# Side-chain swaps in an antibody Fv against a Picrophilus torridus protein

The target is a tetratricopeptide repeat-containing protein from Picrophilus torridus.

Target sequence: MNMYEILTNFEMSILMGDVDRSYKILDNAKEHYLKRGRDNNVAFIDNIIKFLQSELNAQELENELLQKKYRRLLLDDVSDYEDYIKSLVYYLEYSVSRYNIRYPYFDSKRANDVI

Starting Fv, numbered sequentially along each chain: VH: QVQLQQSGPGLVKPSGTLSLTCAVSGASISNWDFWSWVRQSPGRGLEWIGGIYYDGGAYYSPSLKSRVTMSVDQPKNQFSLHLTSVTAADTAVYYCARLLPPNDYWGQGTLVTVSS VL: DIQLTQSPSSLSVSVGDRVTITCRASQAINPALAWYQQKPGKAPKLLLYAVRILASGVPSRFSGSGSGTDFTLTISSLQPEDFATYYCQHIQNGIFFGGGTKVEIK

Predicted complex (target, then binder):
Amino acid sequence: MNMYEILTNFEMSILMGDVDRSYKILDNAKEHYLKRGRDNNVAFIDNIIKFLQSELNAQELENELLQKKYRRLLLDDVSDYEDYIKSLVYYLEYSVSRYNIRYPYFDSKRANDVI
Amino acid sequence: QVQLQQSGPGLVKPSGTLSLTCAVSGASISNWDFWSWVRQSPGRGLEWIGGIYYDGGAYYSPSLKSRVTMSVDQPKNQFSLHLTSVTAADTAVYYCARLLPPNDYWGQGTLVTVSS
Amino acid sequence: DIQLTQSPSSLSVSVGDRVTITCRASQAINPALAWYQQKPGKAPKLLLYAVRILASGVPSRFSGSGSGTDFTLTISSLQPEDFATYYCQHIQNGIFFGGGTKVEIK
């Protein structure tokens, strides 16, 4: 599965309200690319995770993902990279607000979620 | 080339169960993909029935949730729809689909008539 | 639930006309809004997704715009192959279609 297919299924799971599945998709994709030494794919996914952890705001995420090193990850699948990234960030920002999404940190975040 | 081929009966008796199967070729269901059923009738237009991931995680339209189940058969590369307690209002053309941009894929459509 | 209302329900138009179709959501929605084209006897076909992004192989005479509650599909110069029914679609806790707009030859 290529990067575009991974992002599309991730978006669909969020749009269905299945936040846990969206995390699993990102985690599995990250592990897949790590094993293959695809550093830019991993970094792209990590920036999305940082946004979902509130370590980046929407403008910071957009700026990171618009860097030239990420463009070719999606070149064959999107006709307008800038429009695609802006749409992705806007939809993620809306979804975080709508679903109160929080990508878990290690055990400290999970302990807080138990309450 | 991804292709979706539908099968199942086109006539169902009232209060019976509508059952359809979608066979996928050119792609594996185990790809983390989301697979849907959609129906279309003159009275209701296009209506999404539900969707299912390869692992059996299913999501159903709120209006049909109490009567619908979906399943995946990974070895056969197929997914299926079951709609119970059917009435004439369930008469429609049923499509299986992969509704993921930039490429959507649709089955050929199956007219299912609910009639005694 | 969010309801999508399309207008008009049908149009009678000529080749070369500019066509505008409206989709209104009952409340503000995210940009997961798509447009589908359907010809008689065929399955729907994706035209646009994320409000304005063209699907694969869709000609540039099709465009989309809008935000919040009001969204439009525009065909800048209608071609003979564009006579069809058009549906908007939104995704949030389910997939929801508009009622359709039939574009017919005048």

All structures and binding outcomes here come from computation, not from measurement.

## Heavy Phe34→Arg

The heavy Phe34→Arg mutant is predicted to bind far more weakly than the reference, meaning the best design so far, here the starting Fv. Phe34, in CDR-H1, rests on the target's Met12 and Met16. Arginine keeps only Met16, and heavy Leu100 also loses Met12. A charged group is probably a poor partner for this greasy stretch of helix.

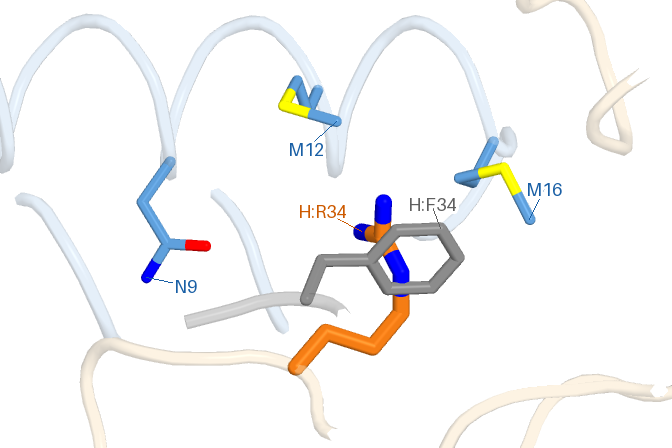
Heavy Phe34→Arg near target Asn9, Met12 and Met16, with the old side chain gray, the new one orange and target residues blue. Throughout, dashed lines are the polar contacts of just the one model drawn; only those that persist from model to model count as bonds in the text.

## Heavy Asn31→Gly

The heavy Asn31→Gly swap leaves predicted affinity about where it was. Neither residue holds a steady target contact from this CDR-H1 position, so there seems little to lose. Neighbouring heavy Trp32 picks up target Ile6 to no evident benefit, and Asn31 stays.

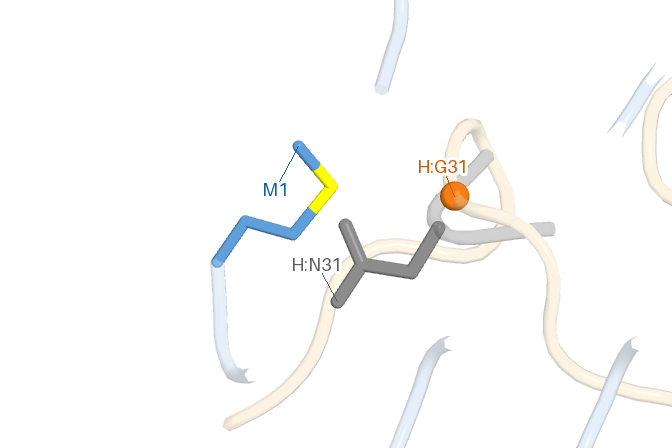
Heavy Asn31→Gly beside target Met1.

## Heavy Tyr53→Glu

The heavy Tyr53→Glu form performs far worse than the reference in the prediction. This CDR-H2 tyrosine lies against target Ser13 and Arg21 and hydrogen-bonds to the Ser13 backbone. Glutamate makes a salt bridge with Arg21 but gives up Ser13. The charge pair apparently cannot replace what the ring provides.

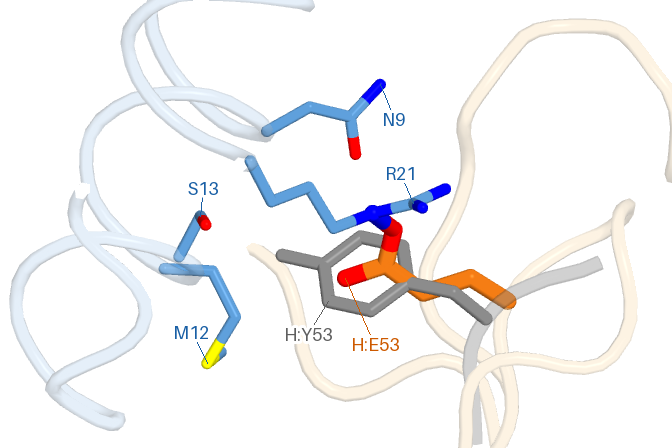
Heavy Tyr53→Glu with target Asn9, Met12, Ser13 and Arg21.

## Light Gln92→Val

Light Gln92→Val weakens predicted binding. The CDR-L3 glutamine leans on target Arg98, whereas the shorter, branched valine meets target Tyr94, and the pose moves. Heavy Leu100 comes off target Met12, light Asn30 off Tyr94 and light Ala32 off Leu15, so the cost may be spread across the interface.

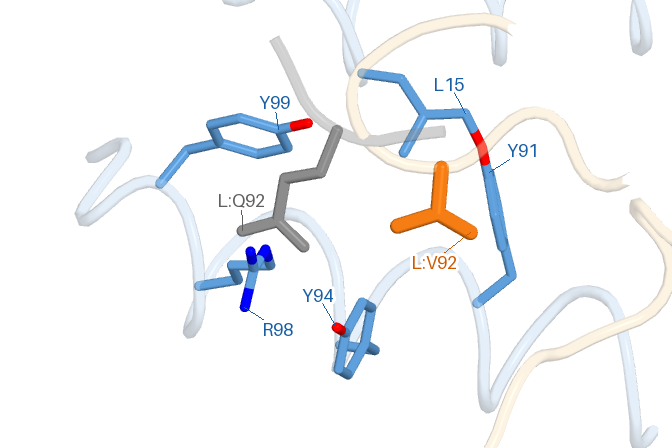
Light Gln92→Val with target Leu15, Tyr94, Arg98 and Tyr99.

## Heavy Leu100→Arg

The heavy Leu100→Arg mutant is expected to bind more strongly than the reference. Leucine, in CDR-H3, touches target Thr8 and Met12. Arginine gives up Met12 but forms a salt bridge with Glu5 and a hydrogen bond to Thr8, while light Tyr49 gains a hydrogen bond to target Tyr4. A long, charged side chain seems to suit this polar part of the helix. This mutant becomes the reference.

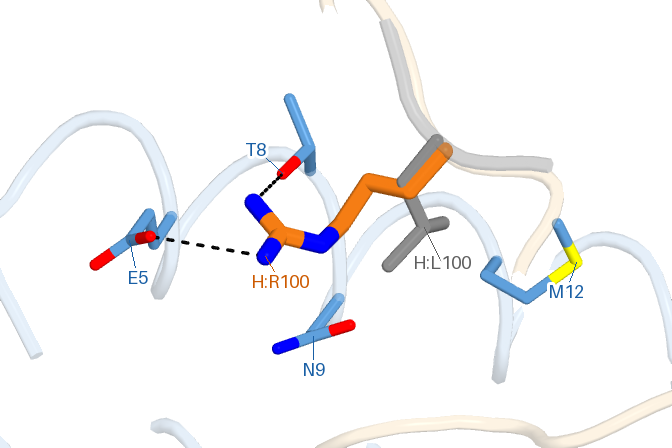
Heavy Leu100→Arg with target Glu5, Thr8, Asn9 and Met12.

## Light Ile91→Val

The light Ile91→Val swap lowers predicted affinity. From CDR-L3, isoleucine spans target Met12 and Leu15, while valine, a carbon smaller, reaches only Leu15. In this background the missing methionine contact is the likely cost.

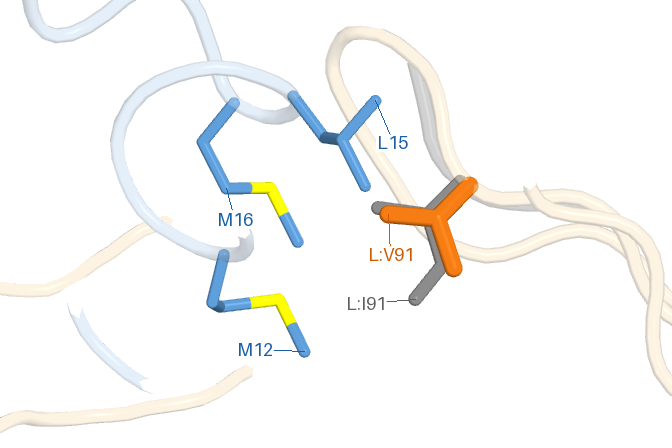
Light Ile91→Val with target Met12, Leu15 and Met16.

## Light Asn30→Leu

The light Asn30→Leu form is computed to perform worse than the reference. Both side chains sit against target Tyr94 from CDR-L1, so the local contacts offer no explanation. Farther off, heavy Arg100 loses its hydrogen bond to target Thr8 and the CDR-H1 contacts rearrange, which may contribute.

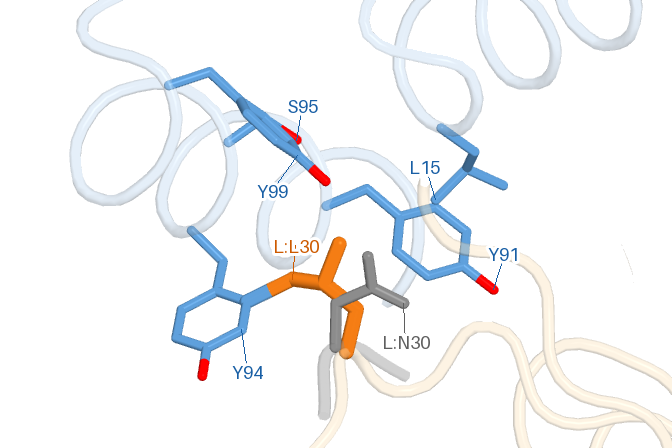
Light Asn30→Leu with target Tyr91, Tyr94 and Tyr99.

## Light Ile91→Phe

Light Ile91→Phe sharply weakens predicted binding. The ring keeps both target Met12 and Leu15, and heavy Tyr53 and Tyr59 even gain contacts, though light Asn93 loses its hydrogen bond to the target's Met16 backbone. That hardly accounts for so large a drop. With valine also falling short, I suspect this spot is sensitive to shape as well as hydrophobicity.

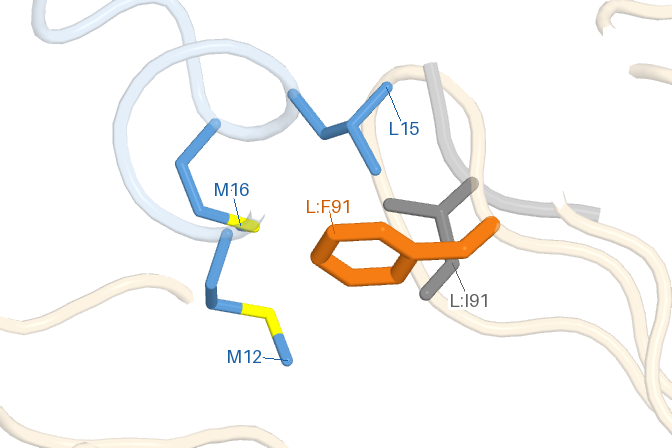
Light Ile91→Phe with target Met12, Leu15 and Met16.

## Light Ile95→Ala

The light Ile95→Ala mutant is expected to bind much more weakly than the reference. This CDR-L3 isoleucine touches target Met16, and alanine is too short to hold any steady contact. The swap probably leaves a gap beside the methionine.

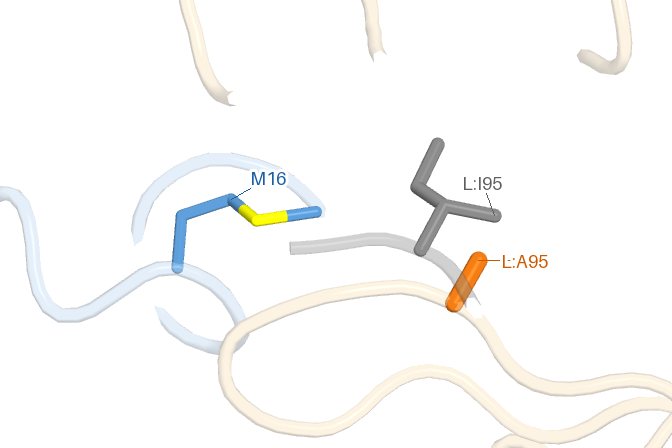
Light Ile95→Ala beside target Met16.

## Light Ile95→Trp

The light Ile95→Trp swap greatly reduces predicted affinity. Tryptophan settles on target Met12 instead of Met16, heavy Phe34 loses both methionines, and heavy Arg100 loses its hydrogen bond to target Thr8. The indole appears to crowd out a useful neighbour. Together with alanine, this argues for a medium-sized side chain here.

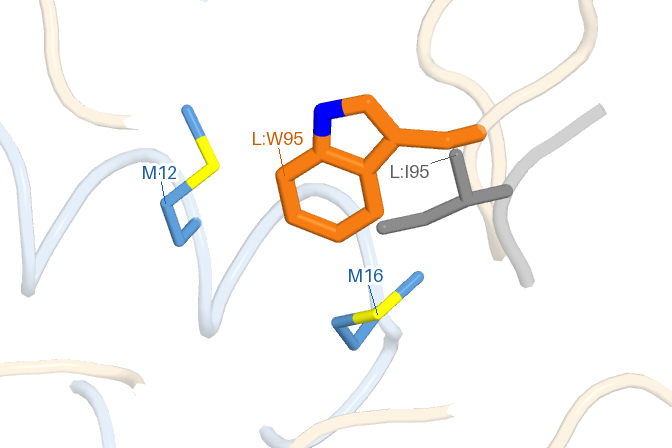
Light Ile95→Trp with target Met12 and Met16.

## Heavy Phe34→Gly

The heavy Phe34→Gly form fares far worse than the reference in the model. Removing the ring removes its contacts with target Met12 and Met16, and light Asn93 lets go of the Met16 backbone. As with arginine, the likely problem is lost hydrophobic cover for the methionines, and glycine may also loosen the loop.

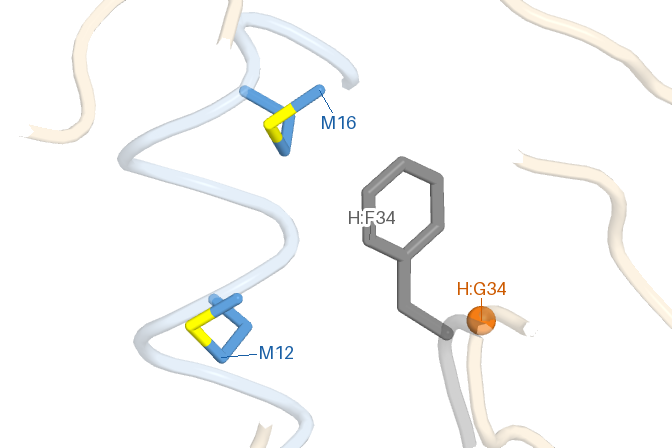
Heavy Phe34→Gly with target Met12 and Met16.

## Heavy Tyr54→Gln

Heavy Tyr54→Gln has no appreciable effect on predicted binding. The CDR-H2 tyrosine only grazes target Val114, and glutamine finds no lasting partner. Unlike its neighbour heavy Tyr53, this ring seems peripheral. The reference keeps its tyrosine.

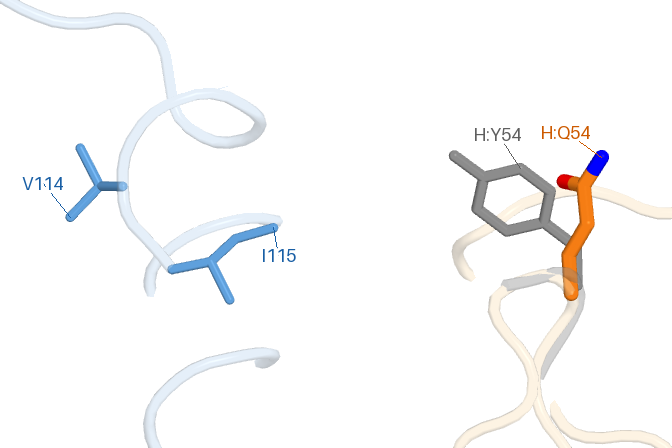
Heavy Tyr54→Gln near target Val114 and Ile115.

## Heavy Tyr59→Trp + heavy Arg100→Asn + light Gln92→Ile

The mutant combining heavy Tyr59→Trp + heavy Arg100→Asn + light Gln92→Ile is predicted to bind far more weakly than the reference. Trp59, in CDR-H2, lies on target Met16 and Asp18 but lacks the tyrosine's hydrogen bond to Asp18. Asn100 exchanges the contacts with target Glu5 and Thr8 for a hydrogen bond to Asn9. Ile92 sits on target Tyr94, which the glutamine only brushes in this reference, while light Asn30, Ile91 and Asn93 each lose a contact. The lost polar bonds may matter, but no single swap can be blamed.

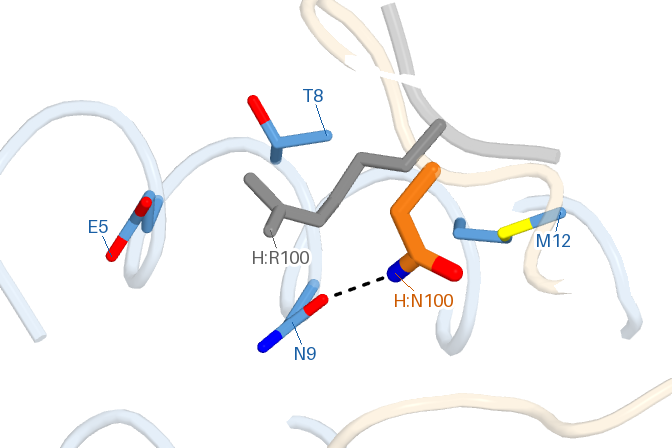
Heavy Arg100→Asn with target Glu5, Thr8, Asn9 and Met12.

## Heavy Tyr53→Gly

The heavy Tyr53→Gly swap cuts predicted affinity steeply. In this reference the ring rests on target Arg21, which glycine scarcely reaches. Hydrogen bonds from heavy Arg100 to target Thr8 and from light Asn93 to target Met16 also disappear. Read alongside glutamate, this suggests that the ring supports the interface around Arg21.

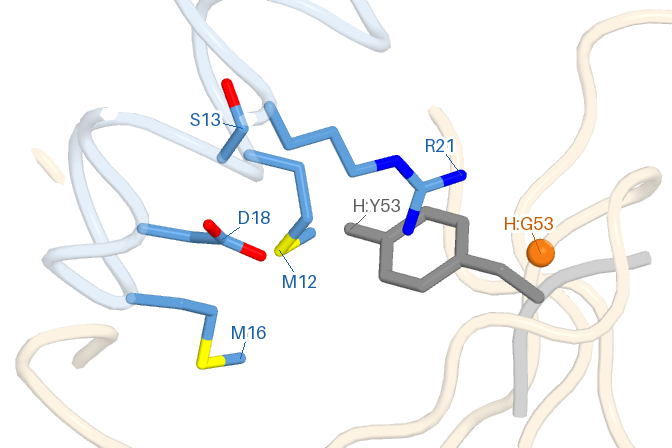
Heavy Tyr53→Gly with target Ser13, Asp18 and Arg21.

## Heavy Arg100→Lys

The heavy Arg100→Lys form is modelled as a poorer binder than the reference. Lysine still touches target Thr8 but makes neither the hydrogen bond to it nor the salt bridge with Glu5. Positive charge alone seems insufficient, perhaps because arginine's guanidinium reaches farther and can engage several partners at once.

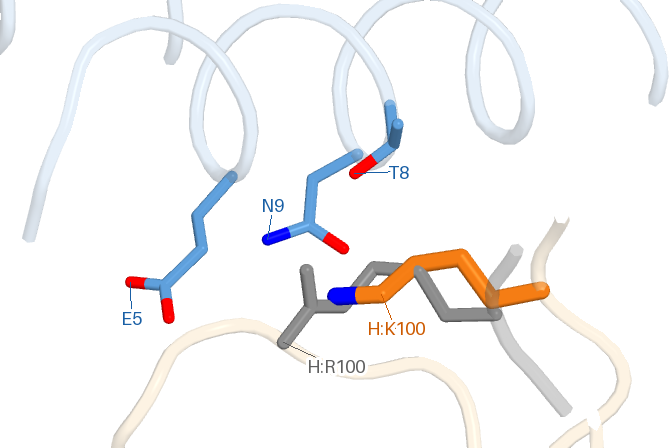
Heavy Arg100→Lys with target Glu5, Thr8 and Asn9.

## Light Asn93→Gly

Light Asn93→Gly improves predicted binding. This CDR-L3 position keeps its backbone-to-backbone hydrogen bond with target Leu15, and trades the bond to the Met16 backbone for one from its own backbone to target Tyr99. Heavy Tyr59 gains target Met16 as light Ile95 loses it, and light Asn30 gains target Tyr90. Glycine plausibly lets the loop settle more comfortably against the end of the helix. The swap joins heavy Arg100 in the reference.

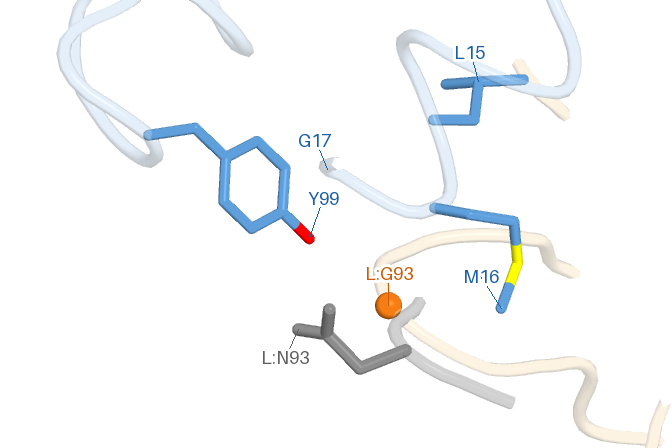
Light Asn93→Gly with target Leu15, Met16, Gly17 and Tyr99.

## Heavy Trp32→Asp + heavy Pro102→Ser + light Ile91→Val

The mutant combining heavy Trp32→Asp + heavy Pro102→Ser + light Ile91→Val is expected to bind more strongly than the reference. In CDR-H1, Trp32 spreads across target residues including Met1, Asn9, Arg21, Ile25 and Val114, whereas aspartate keeps Ile25 and forms a salt bridge with Arg21. In CDR-H3, Ser102 hydrogen-bonds to target Tyr4, which the proline simply leans on, while light Tyr49 loses its own bond there. Val91 again keeps target Leu15 and loses Met12.

The new polar pairs are a plausible source of the gain, but neither heavy-chain swap is tested alone. Valine by itself lowers predicted affinity in an earlier background, so it may be a passenger. All three swaps are carried forward.

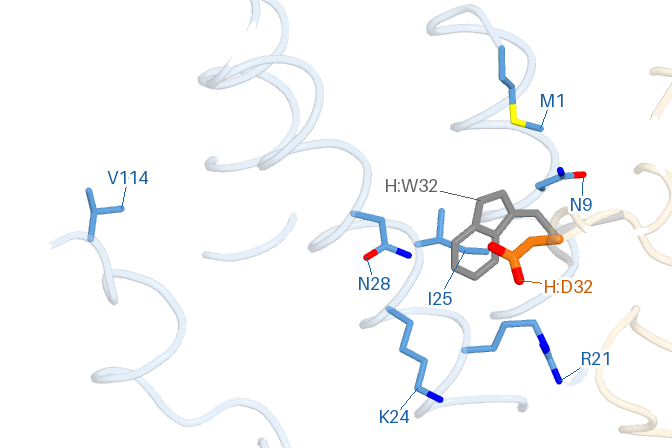
Heavy Trp32→Asp with target Met1, Asn9, Arg21, Ile25 and Val114.

## Heavy Tyr53→Trp

The heavy Tyr53→Trp swap decreases predicted affinity. Tryptophan keeps target Arg21, adds Met12 and Ser13, and hydrogen-bonds to Asp18, but heavy Asp32 loses its salt bridge with Arg21. The larger ring may disturb that pairing, so more contact need not mean a better fit. Tyrosine stays.

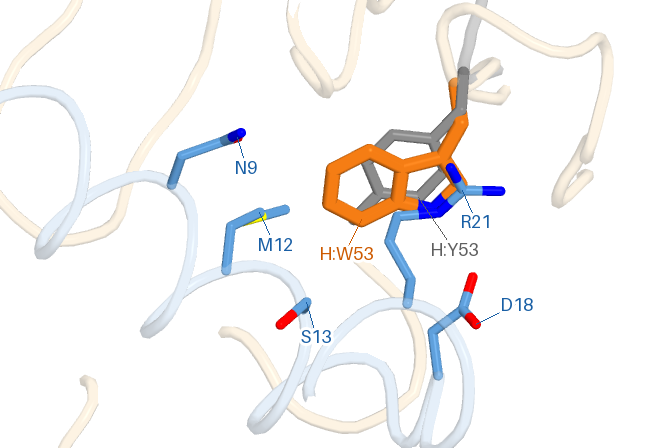
Heavy Tyr53→Trp with target Met12, Ser13, Asp18 and Arg21.

## The resulting design

The best design carries heavy Trp32→Asp + heavy Leu100→Arg + heavy Pro102→Ser + light Ile91→Val + light Asn93→Gly. It is predicted to bind far better than the starting Fv, and its interface is modelled with confidence.

Final Fv: VH: QVQLQQSGPGLVKPSGTLSLTCAVSGASISNDDFWSWVRQSPGRGLEWIGGIYYDGGAYYSPSLKSRVTMSVDQPKNQFSLHLTSVTAADTAVYYCARLRPSNDYWGQGTLVTVSS VL: DIQLTQSPSSLSVSVGDRVTITCRASQAINPALAWYQQKPGKAPKLLLYAVRILASGVPSRFSGSGSGTDFTLTISSLQPEDFATYYCQHVQGGIFFGGGTKVEIK

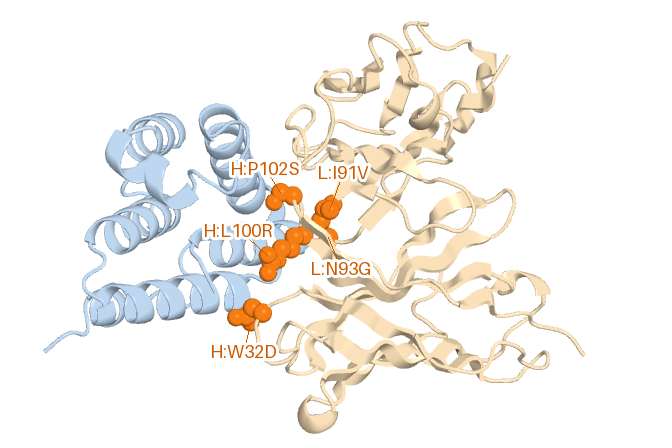
The whole final complex, with the target pale blue, the binder pale orange and side chains that differ from the start as orange spheres.

## What this target wants from a binder

The predictions favor closely fitted hydrophobic cover for target Met12, Leu15 and Met16. That means phenylalanine at heavy 34, supported by heavy Trp48, Tyr59 and Pro101, with medium aliphatic side chains at light 91 and 95. At light 91, isoleucine wins the direct comparison, although the best design has valine.

Around that patch, they favor well-placed polar groups. Heavy 100 prefers arginine, which in the final model lies against target Glu5 and hydrogen-bonds to Thr8 and Asn9, though the earlier salt bridge is no longer seen. Target Arg21 takes a tyrosine at heavy 53, with heavy Asp32 and Asp55 as charge partners, and heavy Ser102 offers a hydroxyl to target Tyr4. Glycine at light 93 bonds through its backbone to target Leu15 and Tyr99, while light Asn30 and Gln92 do better beside target Tyr94 than the hydrophobic replacements tried. Light Arg52, Ile53 and Leu54 also meet target Asp83, Tyr84 and Ser79, but their contribution is untested.

The predictions disfavor putting charge at heavy 34, stripping the side chains from heavy 34, heavy 53 or light 95, and forcing large rings into light 91 or 95. They also count against a new contact that comes at the expense of a neighbour's.